User: The target is a peroxiredoxin from unclassified Candidatus Aminicenantes: MAKKMVLALASSGVEKLTVGGIILSGAVAQDMEVKVFLLLGGAYAFRKDVADKIQDPGEAHYNKEELLNGFQRANVPYWLDYYKQAKELGNVTFLLCGTAGKIWISDKPEDFVDLVDEVCGIGEYISSIEEADFHIII

The starting nanobody, numbered sequentially, is: EVQLVESGGGLVQAGGSLGLSCSASGLTNGFYFTGWYRQAPGKQREFVARIFSIGVIDYADTVKGRFTISRDNAKNTVYLQMNSLKPEDTAVYYCSSRVSKDLYYWGQGTLVTVSS

Structure prediction before any mutation:
């Protein structure tokens, strides 16, 4: 049976979103079933009007120019491409926390990028962690 | 339909180098990954290295620092440069591409023999 991962995105810093995408890519390559939960920072980052414009680090001491130049040298793509790739290549479901969505704009999937599959509450998140082989919050 | 053809296998001395190529046809614009796997006699097939169409690279611990995977998009070809070869690297090396959650393609394999 395929192993199950819960990946929770609580941050909207470009470095955190990128690391989350890299982890998700690895899980897909290992044939894992993954649920990606969009918590506060993830819900912000996945808004239609935001997702293509995130370049700022969340970590206060990072130099933005140095980080972005480093991404370019290492051929790191824009963070959202990891999640698009994972959805196409793997068994990945994206779940928006309804409260987190409302904090930023709404709990309506049409206000978020097409990757978002469902709206959920904390109960589904907790139940999913109970079933998971791996759980990561970033 | 995707077809994968490996080349570059052969006999090499321990400590030497060898480059493998995987020529792909039928891969389209989009997301996929291509990787190298190897199978030594009497062993299970094991992951060596992979590269995603968007550039993410992953290596098995046993080859990190010695092997390098790369891609030439213009030629639709993935390369595996193998340096500091050891006798335990002797195996049939297979190229494989995953193009969707349910679909893998495999090449026929190319033999690499590392003599002491």
């Amino acid at each position: 049976m395929a192993k199950k991962m819960v990946l929770a995105l609580a941050s909207s810093g470009v470095e955190k979103l990128t690391v989350g995408g890299i982890i998700l890519s690895g899980a897909v390559a290992q044939d894992m079933e993954v649920k990606v939960f969009l918590l506060l920072g993830g819900a912000y980052a996945f808004r239609k009007d935001v997702a293509d414009k995130i370049q700022d680090p969340g970590e206060a001491h990072y130099n933005k120019e140095e980080l972005l130049n480093g991404f370019q040298r290492a051929n790191v793509p824009y963070w959202l491409d990891y999640y698009k790739q994972a959805k196409e290549l793997g068994n990945v479901t994206f779940l928006l926390c309804g409260t987190a969505g409302k904090i930023w704009i709404s709990d309506k999937p049409e206000d978020f990028v097409d990757l978002v599959d469902e709206v959920c509450g904390i109960g589904e998140y907790i139940s999913s962690i109970e079933e998971a082989d791996f759980h990561i919050i970033i | 339909e995707v077809q994968l053809v490996e080349s570059g296998g052969g006999l090499v001395q321990a400590g030497g180098s060898l480059g493998l190529s995987c020529s792909a046809s039928g891969l389209t614009n989009g997301f996929y990954f291509t990787g190298w796997y190897r199978q030594a006699p009497g062993k299970q097939r094991e992951f060596v290295a992979r590269i995603f169409s968007i550039g993410v690279i992953d290596y098995a611990d046993t080859v990190k620092g010695r092997f390098t995977i790369s891609r030439d998009n213009a030629k639709n070809t993935v390369y595996l440069q193998m340096n500091s070869l050891k006798p335990e690297d002797t195996a049939v090396y297979y190229c494989s591409s995953r193009v969707s959650k349910d679909l893998y393609y495999w090449g026929q394999g190319t033999l690499v023999t590392v003599s002491s």

Reply: Every structure and every verdict on binding here comes from computation, not experiment.

User: The first design changes F to L at binder position 33, in CDR1, where F33 rests against target A29. What happens?

Reply: The mutation is predicted to be beneficial, making this the best design so far. L33 still meets A29, while binder I54 gains a backbone hydrogen bond to target Q85 and binder V56 reaches target S25. The smaller side chain may let CDR2 settle closer.

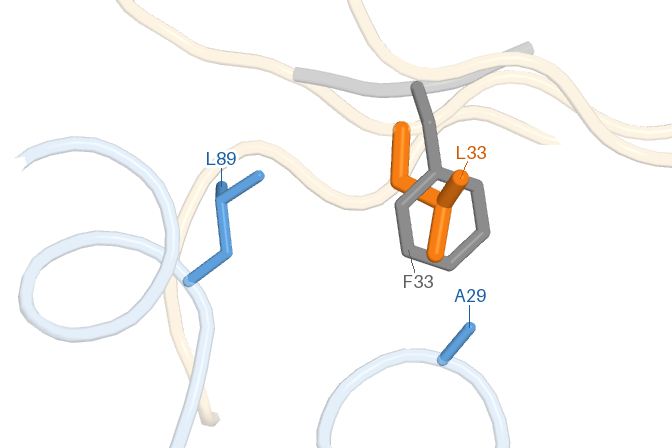
F to L at position 33 near target A29 and L89, with the old side chain gray, the new one orange and target residues blue. Each close-up shows one of several predicted models, with close polar atoms joined by dashes; the discussion ignores those that don't recur across predictions.

User: Take Y to W at position 32, R to V at 98, S to Y at 100 and Y to H at 104. Y32 grazes target L89, and S100 grazes E88 and L89. R98 hydrogen-bonds to the target's V28 backbone and forms a salt bridge with its D31, to which Y104 also hydrogen-bonds.

Reply: The set is predicted to be strongly deleterious, and no reliable binding pose emerges. Valine cannot replace arginine's polar contacts, a plausible cause, though any of the four could contribute.

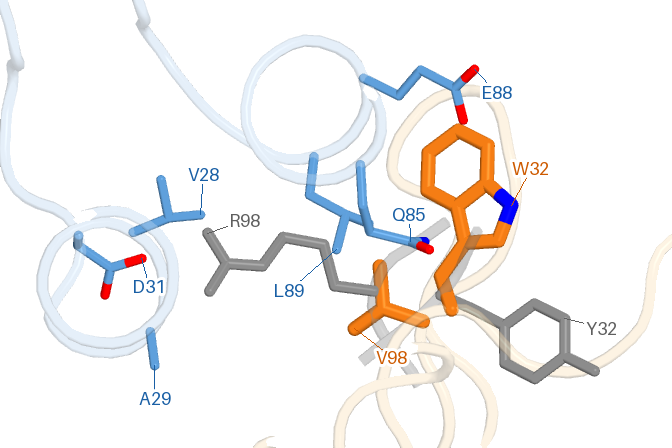
R to V at position 98 and Y to W at 32, near target V28, D31 and L89.

User: What about L to P at position 33, which contacts target A29?

Reply: Proline is predicted to be highly deleterious, leaving the binder without a dependable placement. It restricts the backbone and lacks an amide hydrogen, so it may distort the strand leading out of CDR1.

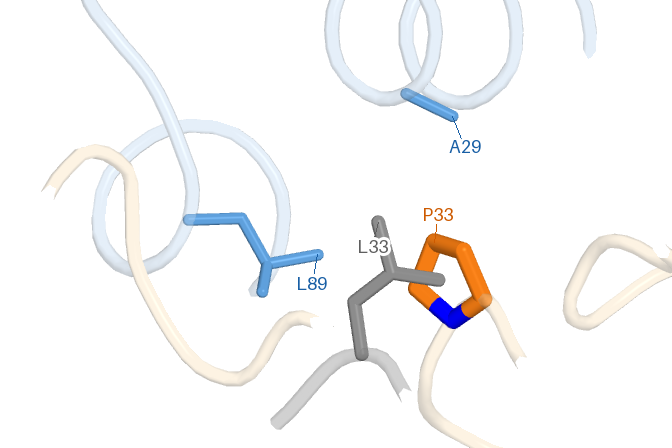
L to P at position 33, beside target A29 and L89.

User: Suppose F goes to N at position 31 and F to H at 52? F31 lies against target K84, Q85, E88 and L89, and F52 against S25, A29, Q85 and L89.

Reply: A large deleterious effect is predicted, with no trustworthy pose. Making both side chains more polar probably sacrifices nonpolar packing against the target's helices, but their shares cannot be separated.

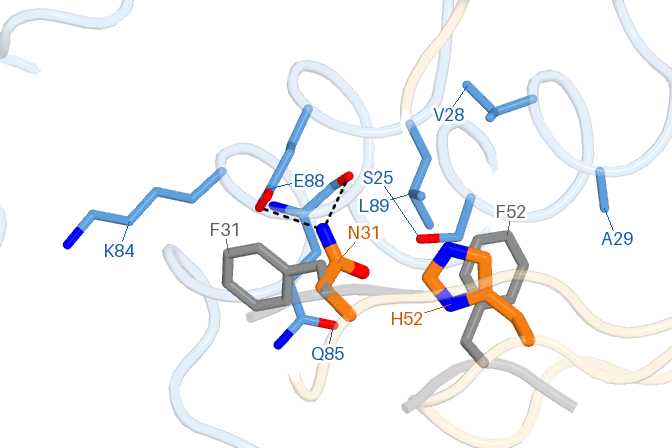
F to N at position 31 and F to H at 52, near target A29, Q85 and L89.

User: And F to L at position 31 with S to D at 100? F31 covers that same K84 to L89 patch, whose edge S100 skims.

Reply: This pair is predicted to be severely deleterious, and the complex cannot be modelled with confidence. Leucine may cover the patch less well than a flat ring, or the aspartate may repel target E88.

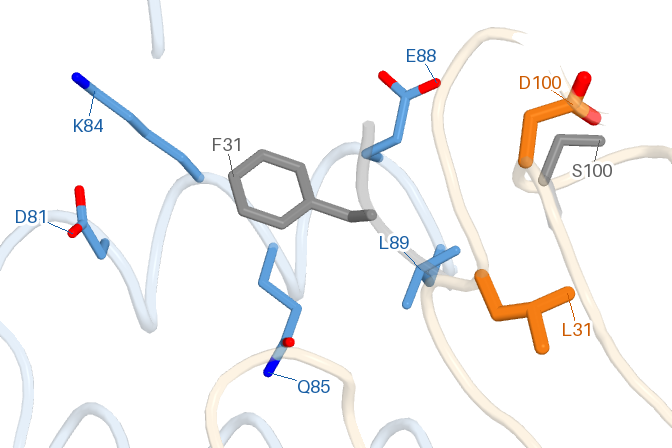
F to L at position 31 and S to D at 100, overlaid on the earlier pose near target K84, E88 and L89.

User: In CDR2, D58 only brushes target Q30. How does D to I at position 58 fare?

Reply: It is predicted to be neutral, so the best design so far stands. I58 touches target A29, and binder R50 gains a salt bridge with target D31. The contacts do not explain why these additions bring no advantage.

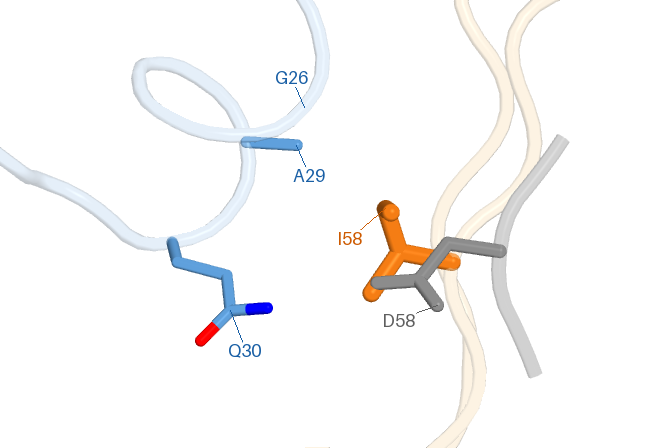
D to I at position 58, near target A29 and Q30.

User: V56 sits against target S25 and Y82. What does V to R at position 56 do?

Reply: That mutation is predicted to be deleterious and is dropped. R56 contacts target S25 and G26 but leaves Y82, and binder L33 loses target A29. A long, charged side chain probably fits poorly here and finds no acidic partner.

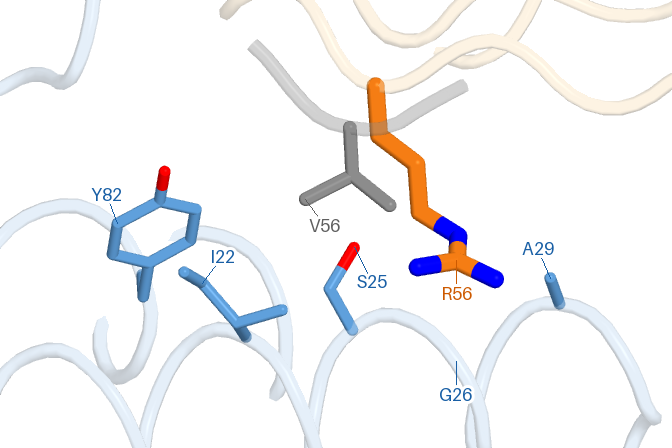
V to R at position 56, near target S25, G26 and Y82.

User: Consider R to W at position 50, F to N at 52, R to F at 98 and V to W at 99. R50 touches target A29 and hydrogen-bonds to its backbone. F52 spans target S25, A29, Q85 and L89, R98 engages V28 and D31, and V99 grazes E88 and L89.

Reply: Together they are predicted to be heavily deleterious, yielding no credible pose. Losing both arginines' polar contacts and the ring at 52 could account for it, although no single culprit can be named.

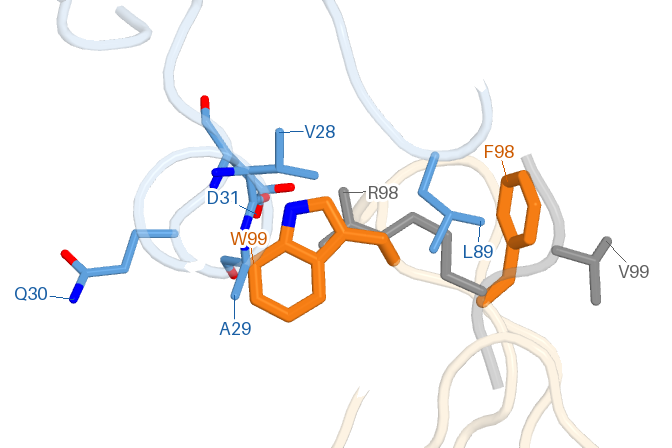
R to F at position 98 and V to W at 99, overlaid on the earlier pose near target V28, D31 and L89.

User: How about I to L at position 54? I54 nestles against target P77, D81, Y82 and Q85, with a backbone hydrogen bond to Q85.

Reply: The swap is predicted to be beneficial and joins L33 in the best design so far. L54 keeps all those contacts, although binder V56 loses target Y82. Leucine branches farther from the backbone and may fit better, but the contacts alone do not show why.

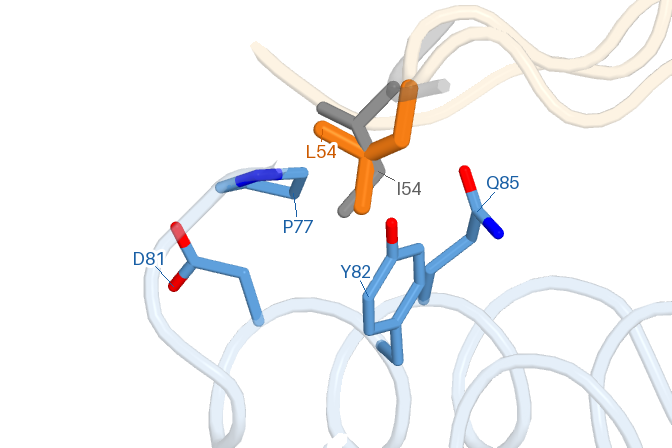
I to L at position 54, among target P77, D81, Y82 and Q85.

User: In CDR3, K101 touches target G90 and forms a backbone-to-backbone hydrogen bond with E88. What of K to R at position 101?

Reply: The predicted effect is neutral, and lysine stays. R101 keeps both contacts and adds target N91, while binder S53 hydrogen-bonds to target Q85 and V56 regains Y82. Either residue can supply the backbone bond, which may explain the tolerance.

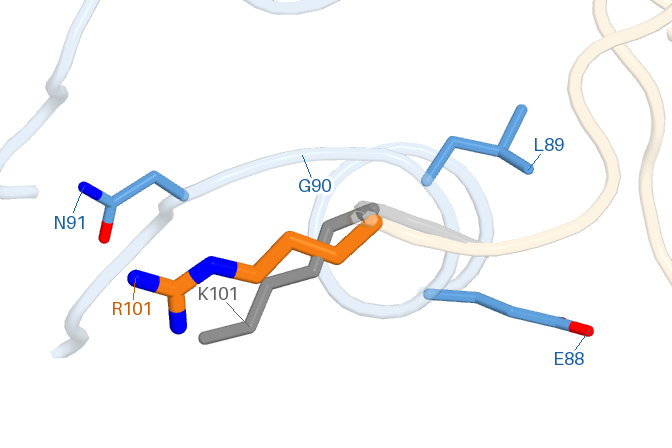
K to R at position 101, near target E88, G90 and N91.

User: Now take F to M at position 31, D to N at 58, V to L at 99 and Y to K at 104. F31 covers target K84, Q85, E88 and L89, while the others lightly touch Q30, the E88 and L89 pair, and D31, respectively.

Reply: The combination is predicted to be markedly deleterious. M31, N58 and K104 make no lasting target contact, and L99 only skims L89. Binder S53 gains a hydrogen bond to target Q85, but L54 loses its own. Removing the ring at 31 is the likeliest cause, though it is not isolated.

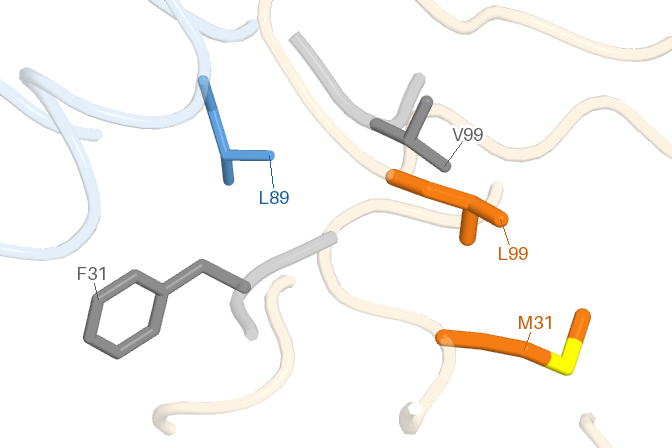
F to M at position 31 and V to L at 99 near target L89, with the old binder overlaid on the new pose.

User: What about F to Y at position 31, on that same patch?

Reply: Tyrosine is predicted to be beneficial and is carried forward. Y31 retains target K84, Q85, E88 and L89, while binder S53 hydrogen-bonds to target Q85 and V56 regains Y82. The ring preserves the packing, and its hydroxyl may suit the charged surroundings.

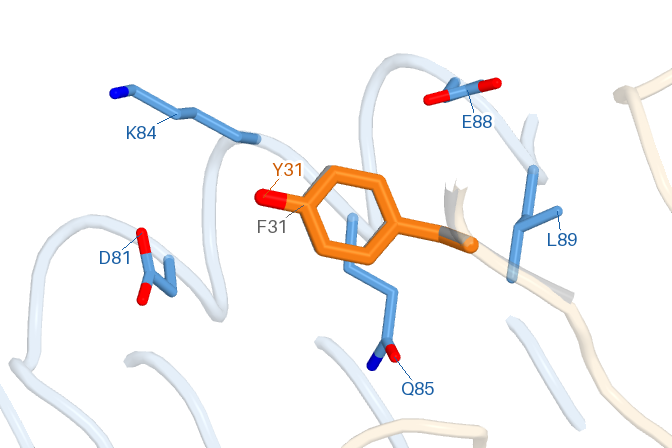
F to Y at position 31, near target D81, K84, Q85, E88 and L89.

User: V99 just grazes target E88 and L89. Does V to I at position 99 matter?

Reply: It is predicted to be neutral, so valine remains. I99 grazes the same residues, suggesting that one extra carbon buries little at this edge.

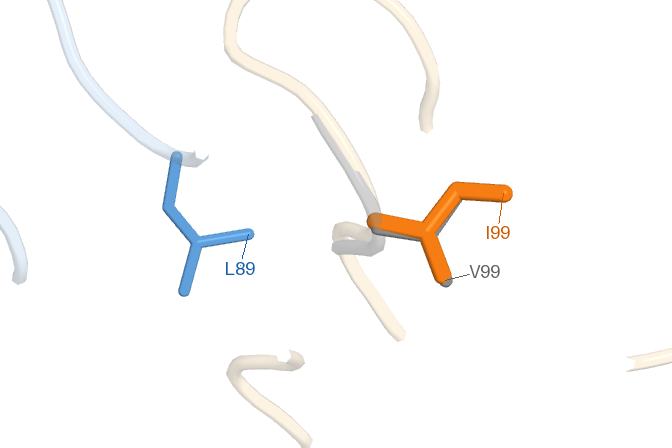
V to I at position 99, near target L89.

User: Another design has G to R at position 30, Y to F at 32, F to L at 52 and D to Y at 58. G30 and D58 have no stable target contact here. Y32 skims target Q85 and L89, and F52 meets S25, V28, A29, Q85 and L89.

Reply: These mutations are predicted to be beneficial as a group, and all enter the best design so far. R30 forms a salt bridge with target D81, F32 skims L89, L52 keeps only A29 and Q85, and Y58 lies against A29 and Q30. Binder Y31 now hydrogen-bonds to target D81, and R50 pairs with target D31. Binder L33 and R50 lose their packing with A29, and V56 with Y82. The new polar bonds and Y58's ring may outweigh those losses, but no mutation earns the credit alone.

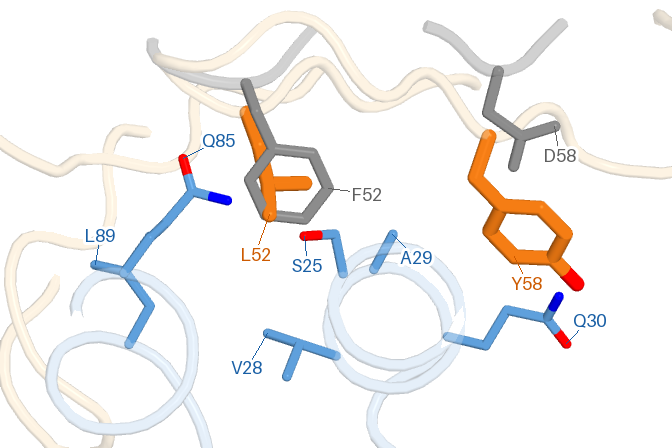
F to L at position 52 and D to Y at 58, near target A29, Q30 and Q85.

User: And V to T at position 56 with Y to E at 104? V56 touches target S25, while Y104 now has no persistent target contact.

Reply: The pair is predicted to be beneficial and is kept. T56 stays against S25 and adds a hydrogen bond to it, while E104 remains off the target. Threonine offers valine's shape plus a hydroxyl, the likelier explanation, though E104 could act indirectly.

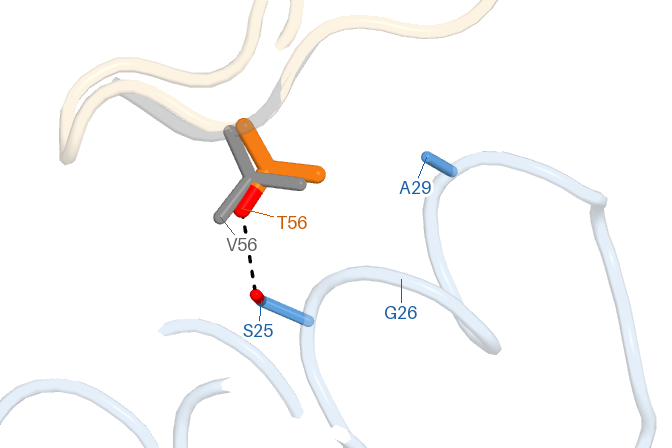
V to T at position 56, near target S25, G26 and A29.

User: Which design is best overall, and what does this target want?

Reply: That last design is best, with a confidently modelled interface and far better predicted binding than the start: EVQLVESGGGLVQAGGSLGLSCSASGLTNRYFLTGWYRQAPGKQREFVARILSLGTIYYADTVKGRFTISRDNAKNTVYLQMNSLKPEDTAVYYCSSRVSKDLEYWGQGTLVTVSS

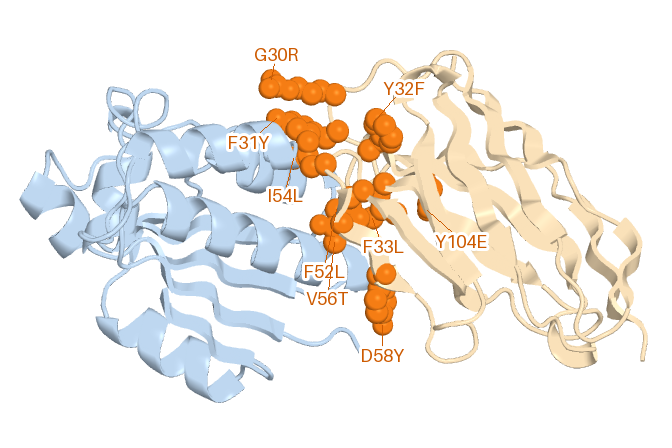
The final complex, target pale blue and binder pale orange, with side chains that differ from the start as orange spheres.

The predictions favor an aromatic ring at binder position 31, preferably tyrosine, over target K84, Q85, E88 and L89, and leucine at 54 against P77, D81, Y82 and Q85. They also favor leucine over phenylalanine at 33. With support only from combined mutations, they favor nonpolar leucine at 52 and tyrosine at 58 around target A29, and small, polar threonine at 56 beside S25.

Binder arginines meet the target's acids: R30 pairs with D81, despite nearby K84, and R50 and R98 pair with D31 while hydrogen-bonding to the target backbone. Binder S53 hydrogen-bonds to target Q85, and position 101, lysine or arginine, bonds through its backbone to E88.

The predictions disfavor proline at 33 and arginine at 56. Less certainly, since other mutations came along, they argue against losing the ring at 31, placing polar residues at 52, or replacing R50 or R98.